User: How does a nanobody grip a helical surface where acidic side chains sit beside greasy ones, given that burying a charge costs it its water? My target is a phosphopantetheine-binding protein from Actinomycetes.

Target: MSDRITEESFVAAFSAALEEVTEEPLPPGFTLDSKFIDLDLDSMSRLEVITCLEDRLQQVIGDRMLGQSFTPRDLLDALNERSSGEKD

Starting nanobody: QVQLQESGGGLVQAGGSLRLSCAGSGRILRYLFLAWFRQAPGKEREFVSSIIRFFGITVYRDSVKGRFTIARDNAANAVYLQMNSLKPEDTAVYYCAAMRIRKNLVYWGQGTQVTVSS

The predicted pose of the binder on its target:
Amino acid sequence: MSDRITEESFVAAFSAALEEVTEEPLPPGFTLDSKFIDLDLDSMSRLEVITCLEDRLQQVIGDRMLGQSFTPRDLLDALNERSSGEKD
Amino acid sequence: QVQLQESGGGLVQAGGSLRLSCAGSGRILRYLFLAWFRQAPGKEREFVSSIIRFFGITVYRDSVKGRFTIARDNAANAVYLQMNSLKPEDTAVYYCAAMRIRKNLVYWGQGTQVTVSS
């Protein structure tokens, strides 16, 4: 069964991934529509958050998908479009 | 929870080429850095090359730049080291490594012998 990733489950996974890397909760005011660059992290730490997110979601986030994603919502939408389109 | 297995080592004449492969039994894609190290007899293990999970960003030890190329195949869950213009000083056991910044975790393969004869 190929289920959509819900906003709730994605936010939970993203928050947990961020906390794993930074040991801090999701910043106040940061939403799915906030930009990754605004996380006050160096570029390598931001990428490590994405690897932790991949692990928690059991999904592969490719270079093109990541490079075209400026917000967590961009990733969520891209992952759901992949799941709802042609089977991978 | 990754297990790494190197292959592609062997004996080759100076100036020759070899391609090393490292396959993971786990989710090698989950590690930000994949790397090759090498250790010659009586010497310490030394960095050779690394590649980042995303965007193909690579780093090379100066002595191998232009001769060695690291590549990552995420679909095959594997990393490769193409070694050209081999020299006797490249003789070593080559190790694949998967690394996370968090906790400074490094997972090592068992190694594959590369021997370059003069």

Expert: It has to offer partners to the charges while covering the nonpolar patches. All structures and binding effects here are computed, not measured. Numbering runs sequentially along each chain, not by an antibody scheme, and every substitution is in the binder.

User: The first trial introduces K103R in CDR3, where Lys103 has no steady target contact. What happens to binding?

Expert: Predicted binding increases, making this the current lead. Arg103 forms a salt bridge with target Glu23, packs against it and Val21, and hydrogen-bonds to the Glu20 backbone. Arginine's longer reach and broad charged tip probably suit this acidic edge.

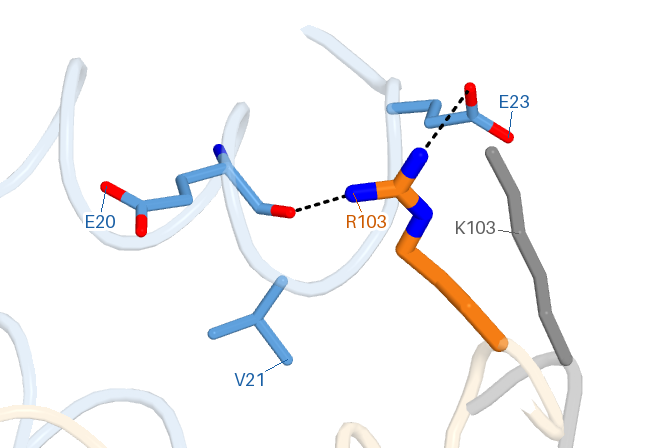
K103R, with the old side chain gray, the new one orange, and target Glu20, Val21 and Glu23 blue. Only one of the repeated predictions is pictured each time, with dashes for its possible hydrogen bonds; the description keeps to bonds found in a majority of the models.

User: Arg100 in CDR3 pairs with target Glu20 and rests on Val21. Would R100H compromise the hold?

Expert: Yes, the predicted hold weakens. His100 only grazes target Glu20 and Glu48. Shorter and mostly neutral, it probably cannot replace the salt bridge.

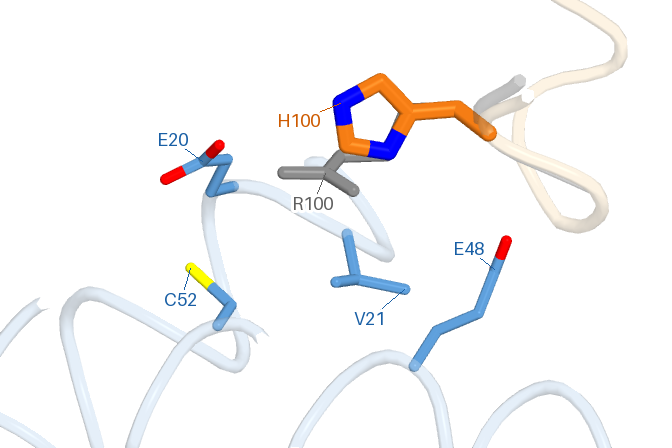
R100H with target Glu20, Val21, Glu48 and Cys52.

User: Evaluate R27Q with R100N. Arg27 in CDR1 pairs with target Asp55, and Arg100 with Glu20.

Expert: The pair is predicted to fall far below the current lead. The pose shifts, Gln27 loses steady contact, and Asn100 moves to target Glu48 and Thr51. Removing two positive charges from an acidic interface is the likely cause.

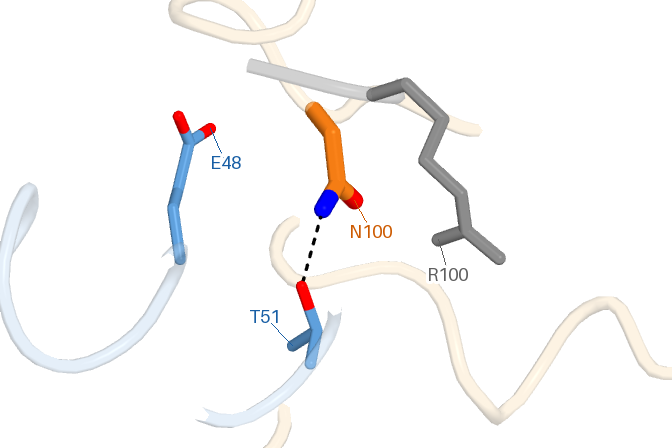
R100N with target Glu48 and Thr51.

User: Are F33V and M99I bad news? Phe33 in CDR1 makes no steady contact, and Met99 in CDR3 just brushes target Glu48.

Expert: No, predicted binding rises, and both join the current lead. Val33 and Ile99 touch the target no more than their predecessors, so the contacts do not explain the gain.

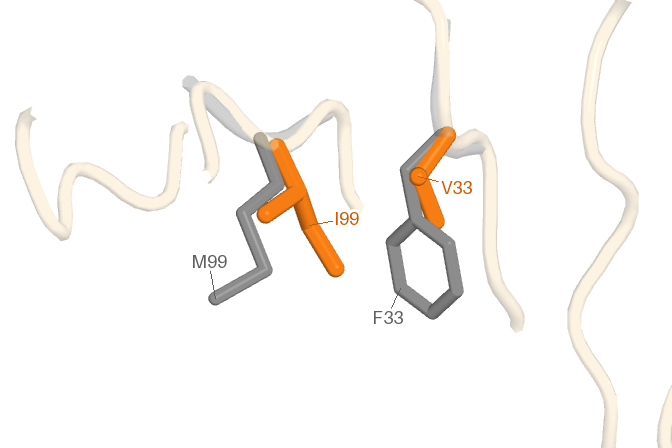
F33V and M99I, with no target residue close enough to draw.

User: What happens with R30Y and I101V? Arg30 in CDR1 bridges target Glu20 and Asp55, while the Ile101 backbone in CDR3 hydrogen-bonds to Glu48.

Expert: Predicted binding decreases. Val101 keeps the backbone bond, and Tyr30 lies against target Glu54 and Asp55, its backbone bonding to Thr51. The two lost salt bridges are the likelier cause, though neither substitution is tested alone.

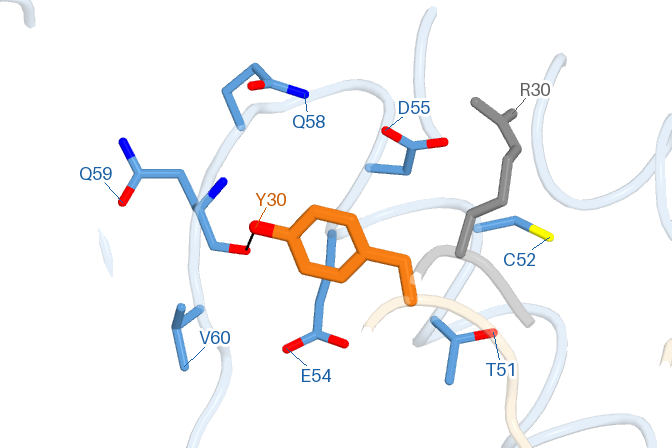
R30Y with target Thr51, Glu54 and Asp55.

User: Phe54 in CDR2 nestles against target Leu47, Ile50, Thr51 and Leu66. Would F54Y loosen the grip?

Expert: Unlikely; the predicted grip stays about the same, and the current lead keeps Phe54. Tyr54 gains a hydrogen bond to the target's Ile61 backbone and touches Asp63, but leaves Leu47 and Thr51, plausibly an even trade.

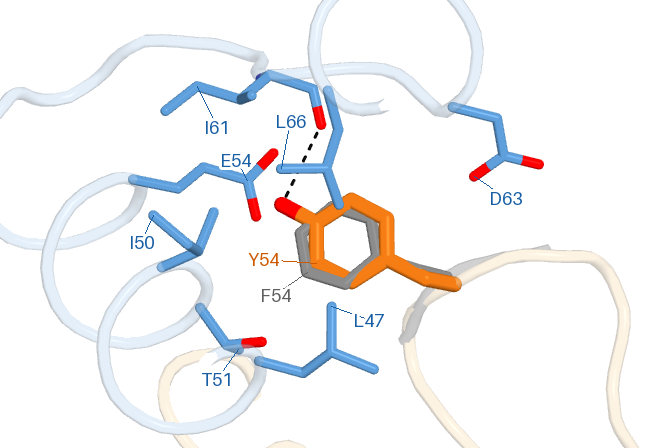
F54Y with target Leu47, Ile50, Thr51, Ile61, Asp63 and Leu66.

User: How do L29F and F55M compare? Leu29 in CDR1 grazes target Thr51. Phe55 in CDR2 covers Leu47, Asp63 and Leu66, with a backbone bond to Asp63.

Expert: They are predicted to underperform badly. Phe29 remains peripheral, while Met55 loses the backbone bond and most of the packing. A flexible chain may cover this patch less well than a flat ring, but Phe29 could also contribute.

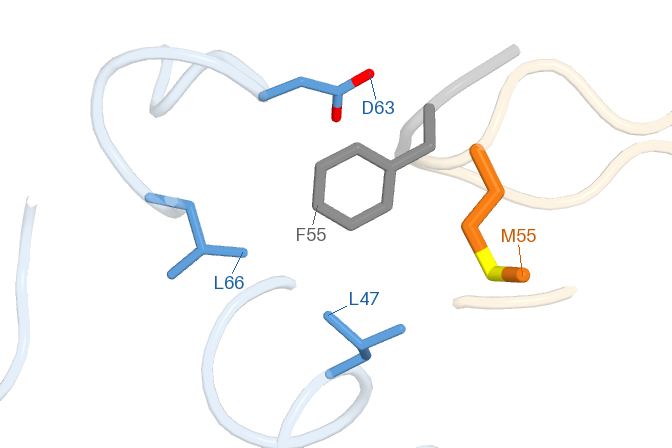
F55M with target Leu47, Asp63 and Leu66.

User: Are G56M and R103K bad news? Gly56 in CDR2 skims target Asp63, and Arg103 engages Glu20, Val21 and Glu23.

Expert: Yes, predicted binding suffers. Met56 adds no real contact. Lys103 keeps the polar bonds here but loses the packing on target Val21, which fits the earlier preference for arginine.

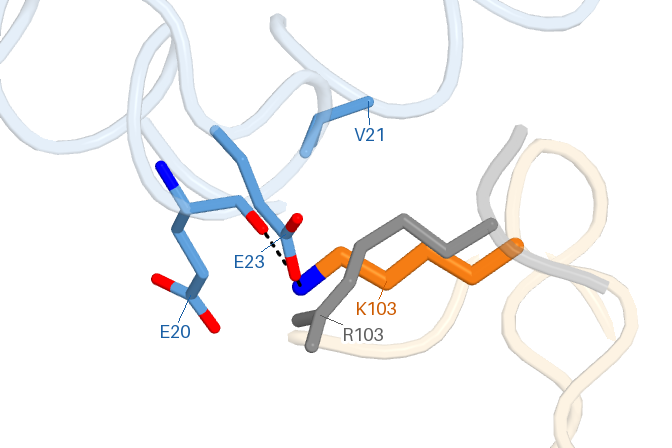
R103K with target Glu20, Val21 and Glu23.

User: What if R103K comes with R27K instead? Arg27 both pairs with and leans on target Asp55.

Expert: Predicted binding decreases. Lys27 keeps the salt bridge and hydrogen-bonds to target Gln58 but stops packing on Asp55, and Lys103 again misses Val21. Both charges survive, so arginine's shape probably matters at one position or both.

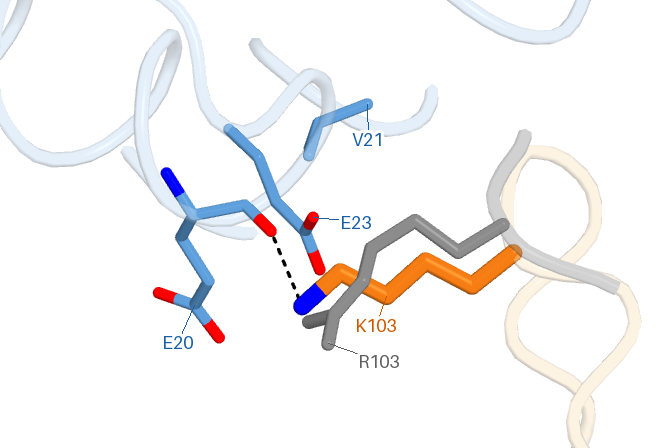
R103K with target Glu20, Val21 and Glu23.

User: Would R27Y alone, replacing that same partner of target Asp55, compromise the hold?

Expert: Yes, the modelled hold weakens. Tyr27 still lies against Asp55 but forms no salt bridge, suggesting that packing is insufficient without the charge.

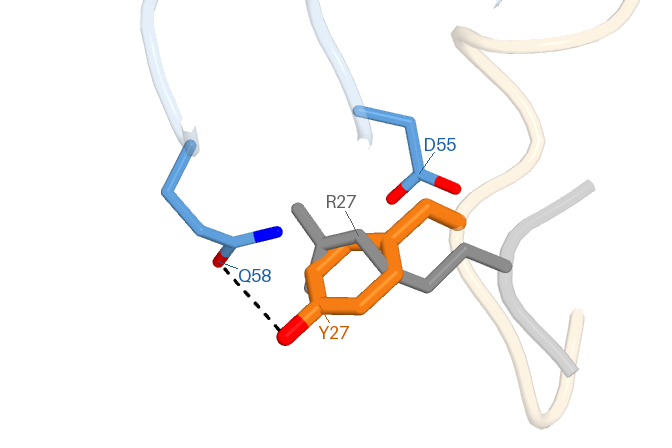
R27Y with target Asp55 and Gln58.

User: Evaluate L29F with I101T. Leu29 hardly meets target Thr51, and Ile101 bonds to Glu48 through its backbone.

Expert: They are predicted to do far worse than the current lead. No reliable pose emerges, so contacts cannot explain it. Both trials containing Phe29 fare very poorly, but neither isolates it.

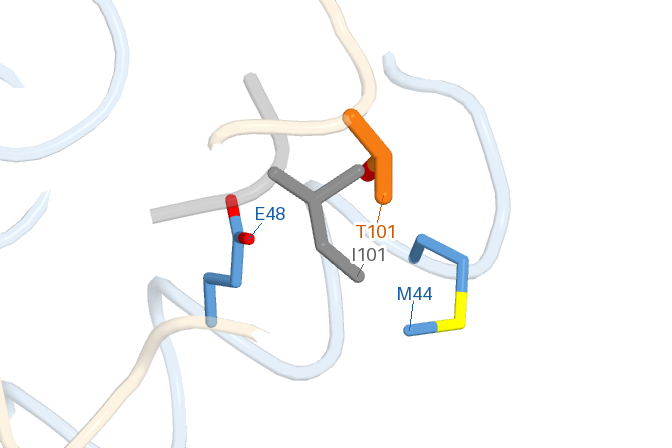
I101T with target Met44 and Glu48.

User: Are L32I and I101R bad news? Leu32 in CDR1 sits against target Met44, Leu47 and Glu48, and Ile101 holds that backbone bond.

Expert: Yes, predicted binding drops sharply. Ile32 keeps the same partners. Arg101 reaches target Asp42 and Met44 but gives up the bond to Glu48, so a new salt bridge may be a poor exchange for anchoring the loop.

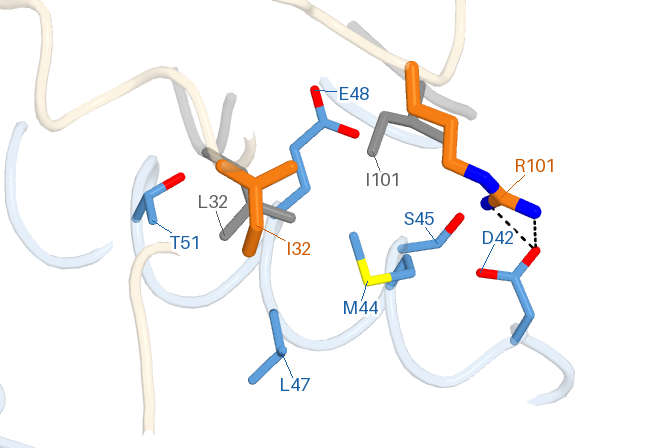
L32I and I101R with target Asp42, Met44, Leu47 and Glu48.

User: What happens with F54W and R100K? Phe54 occupies the patch around target Leu47, Ile50 and Leu66, and Arg100 pairs with Glu20.

Expert: Predicted binding increases, and both enter the current lead. Trp54 retains those neighbors, extends to target Glu54, Ile61 and Gly62, and hydrogen-bonds to Thr51. Lys100 preserves the salt bridge. The larger ring, with its NH donor, plausibly drives the gain, though the two are not separated.

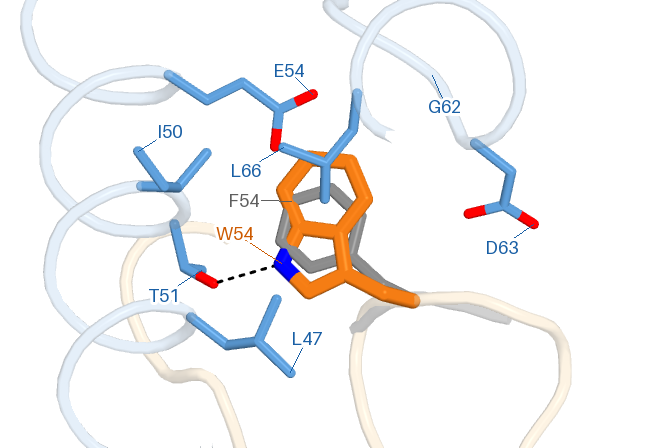
F54W with target Leu47, Ile50, Thr51, Glu54, Gly62 and Leu66.

User: Trp54 now spans that patch from target Leu47 to Leu66. Would W54I compromise the hold?

Expert: Yes, severely, by prediction, and no dependable pose remains. Isoleucine is greasy too, but probably too small to replace an aromatic face.

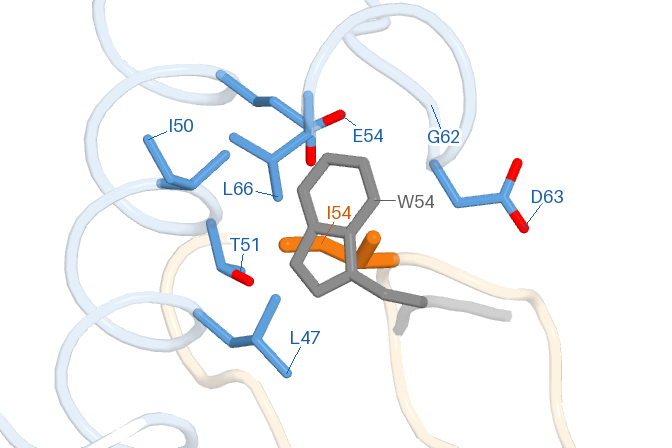
W54I with target Leu47, Ile50, Thr51 and Leu66.

User: Evaluate L32W, where leucine touches target Met44, Leu47 and Glu48.

Expert: It is predicted to underperform greatly, without settling into a credible pose. Tryptophan may simply be too bulky for the space against this helix.

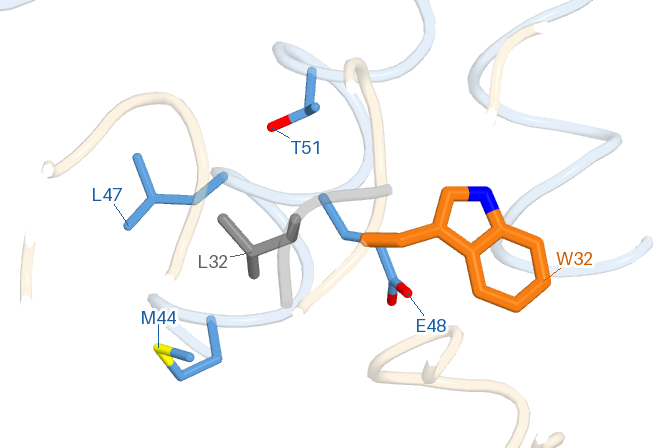
L32W with target Met44, Leu47, Glu48 and Thr51.

User: Are W54Y and K100Y bad news? Trp54 fills its patch and bonds to target Thr51, while Lys100 pairs with Glu20.

Expert: Yes, predicted binding falls steeply. Tyr54 bonds to the target's Ile61 backbone but covers less, leaving Leu47. Tyr100 touches Glu20 and Val21, with a neutral hydrogen bond replacing the salt bridge. Both losses probably count.

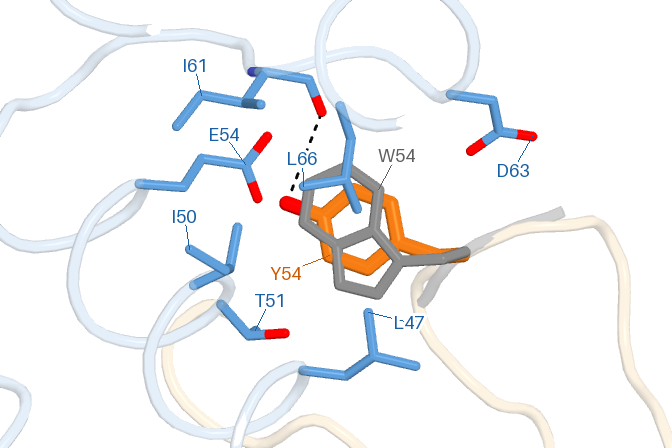
W54Y with target Leu47, Ile50, Thr51, Ile61 and Leu66.

User: What happens with R30S and I101S? Arg30 bridges target Glu20 and Asp55, and the Ile101 backbone holds Glu48.

Expert: Predicted binding decreases greatly, and the pose becomes uncertain. Serine cannot form Arg30's salt bridges, and at position 101 it might loosen the loop, but both explanations are inferences.

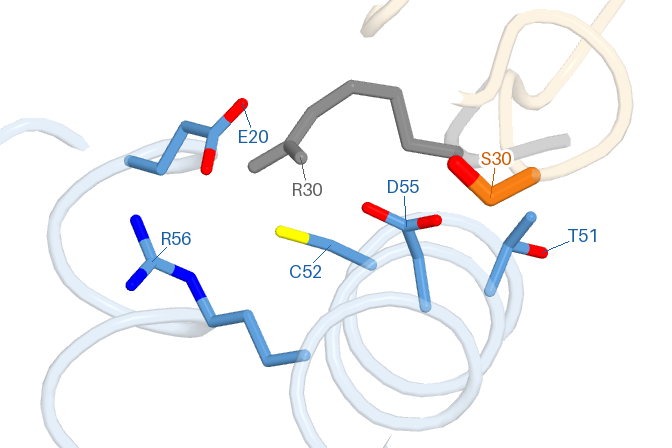
R30S with target Glu20, Asp55 and Arg56.

User: Arg53 in CDR2 rests on target Thr51 and pairs with Glu54. Would R53Y weaken the grip?

Expert: Yes, the expected grip weakens. Tyr53 touches both residues and hydrogen-bonds to Glu54, but a neutral hydroxyl is probably a poorer partner for the carboxylate.

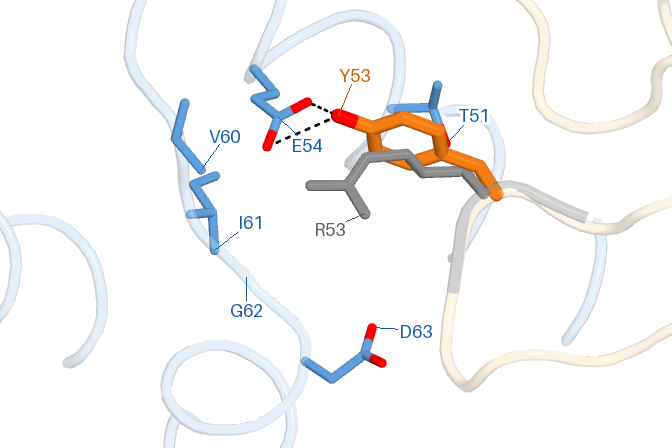
R53Y with target Thr51 and Glu54.

User: Evaluate R30Y with F55K. Arg30 links target Glu20 and Asp55, and Phe55 lies over Asp63 and Leu66.

Expert: They are predicted to trail the current lead by far, with no trustworthy pose. Losing the salt bridges while placing a charge beside target Leu66 could explain it.

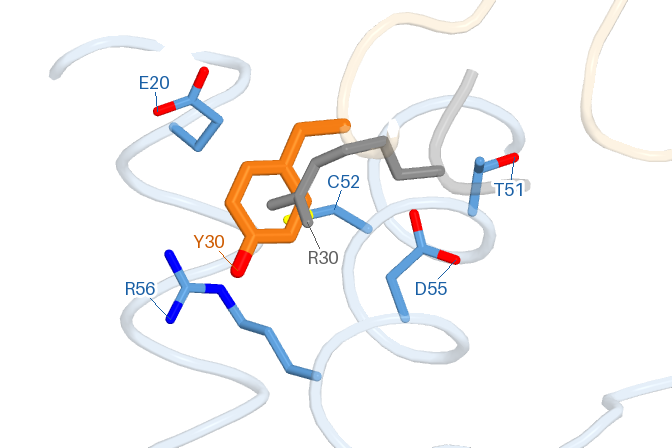
R30Y with target Glu20, Asp55 and Arg56.

User: Which design comes out best overall?

Expert: The one carrying F33V, M99I, F54W, R100K and K103R. It is predicted to bind far better than the start, with a confidently modelled interface.

Final nanobody: QVQLQESGGGLVQAGGSLRLSCAGSGRILRYLVLAWFRQAPGKEREFVSSIIRWFGITVYRDSVKGRFTIARDNAANAVYLQMNSLKPEDTAVYYCAAIKIRRNLVYWGQGTQVTVSS

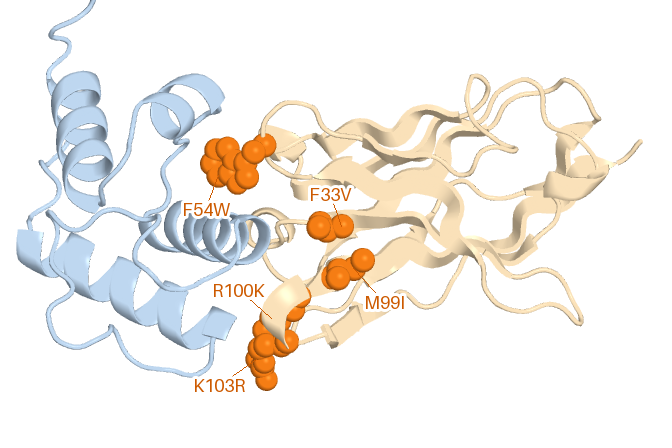
The final complex, with the target pale blue, the binder pale orange and the substituted side chains as orange spheres.

User: So what does this target want from a binder?

Expert: The predictions favor an aromatic center surrounded by positive charges. Binder Trp54 covers the patch around target Leu47, Ile50 and Leu66 and bonds to Thr51, with Phe55 alongside over Asp63 and Leu66. Binder Leu32 suits the space by target Met44, and the backbones of binder Ile101 and Arg102 anchor CDR3 to target Glu48.

Around these, binder Arg27 and Arg30 meet target Asp55, Arg30 and Lys100 meet target Glu20, Arg53 meets target Glu54, and Arg103 meets target Glu23. Position 100 accepts arginine or lysine, whereas 103 prefers arginine.

The predictions argue against neutralizing those charges, even with a tyrosine that keeps contact, against removing the ring at 54, and against a bulky residue at 32. They also favor keeping Leu29, Phe55 and Ile101, less certainly, because those change only in paired substitutions.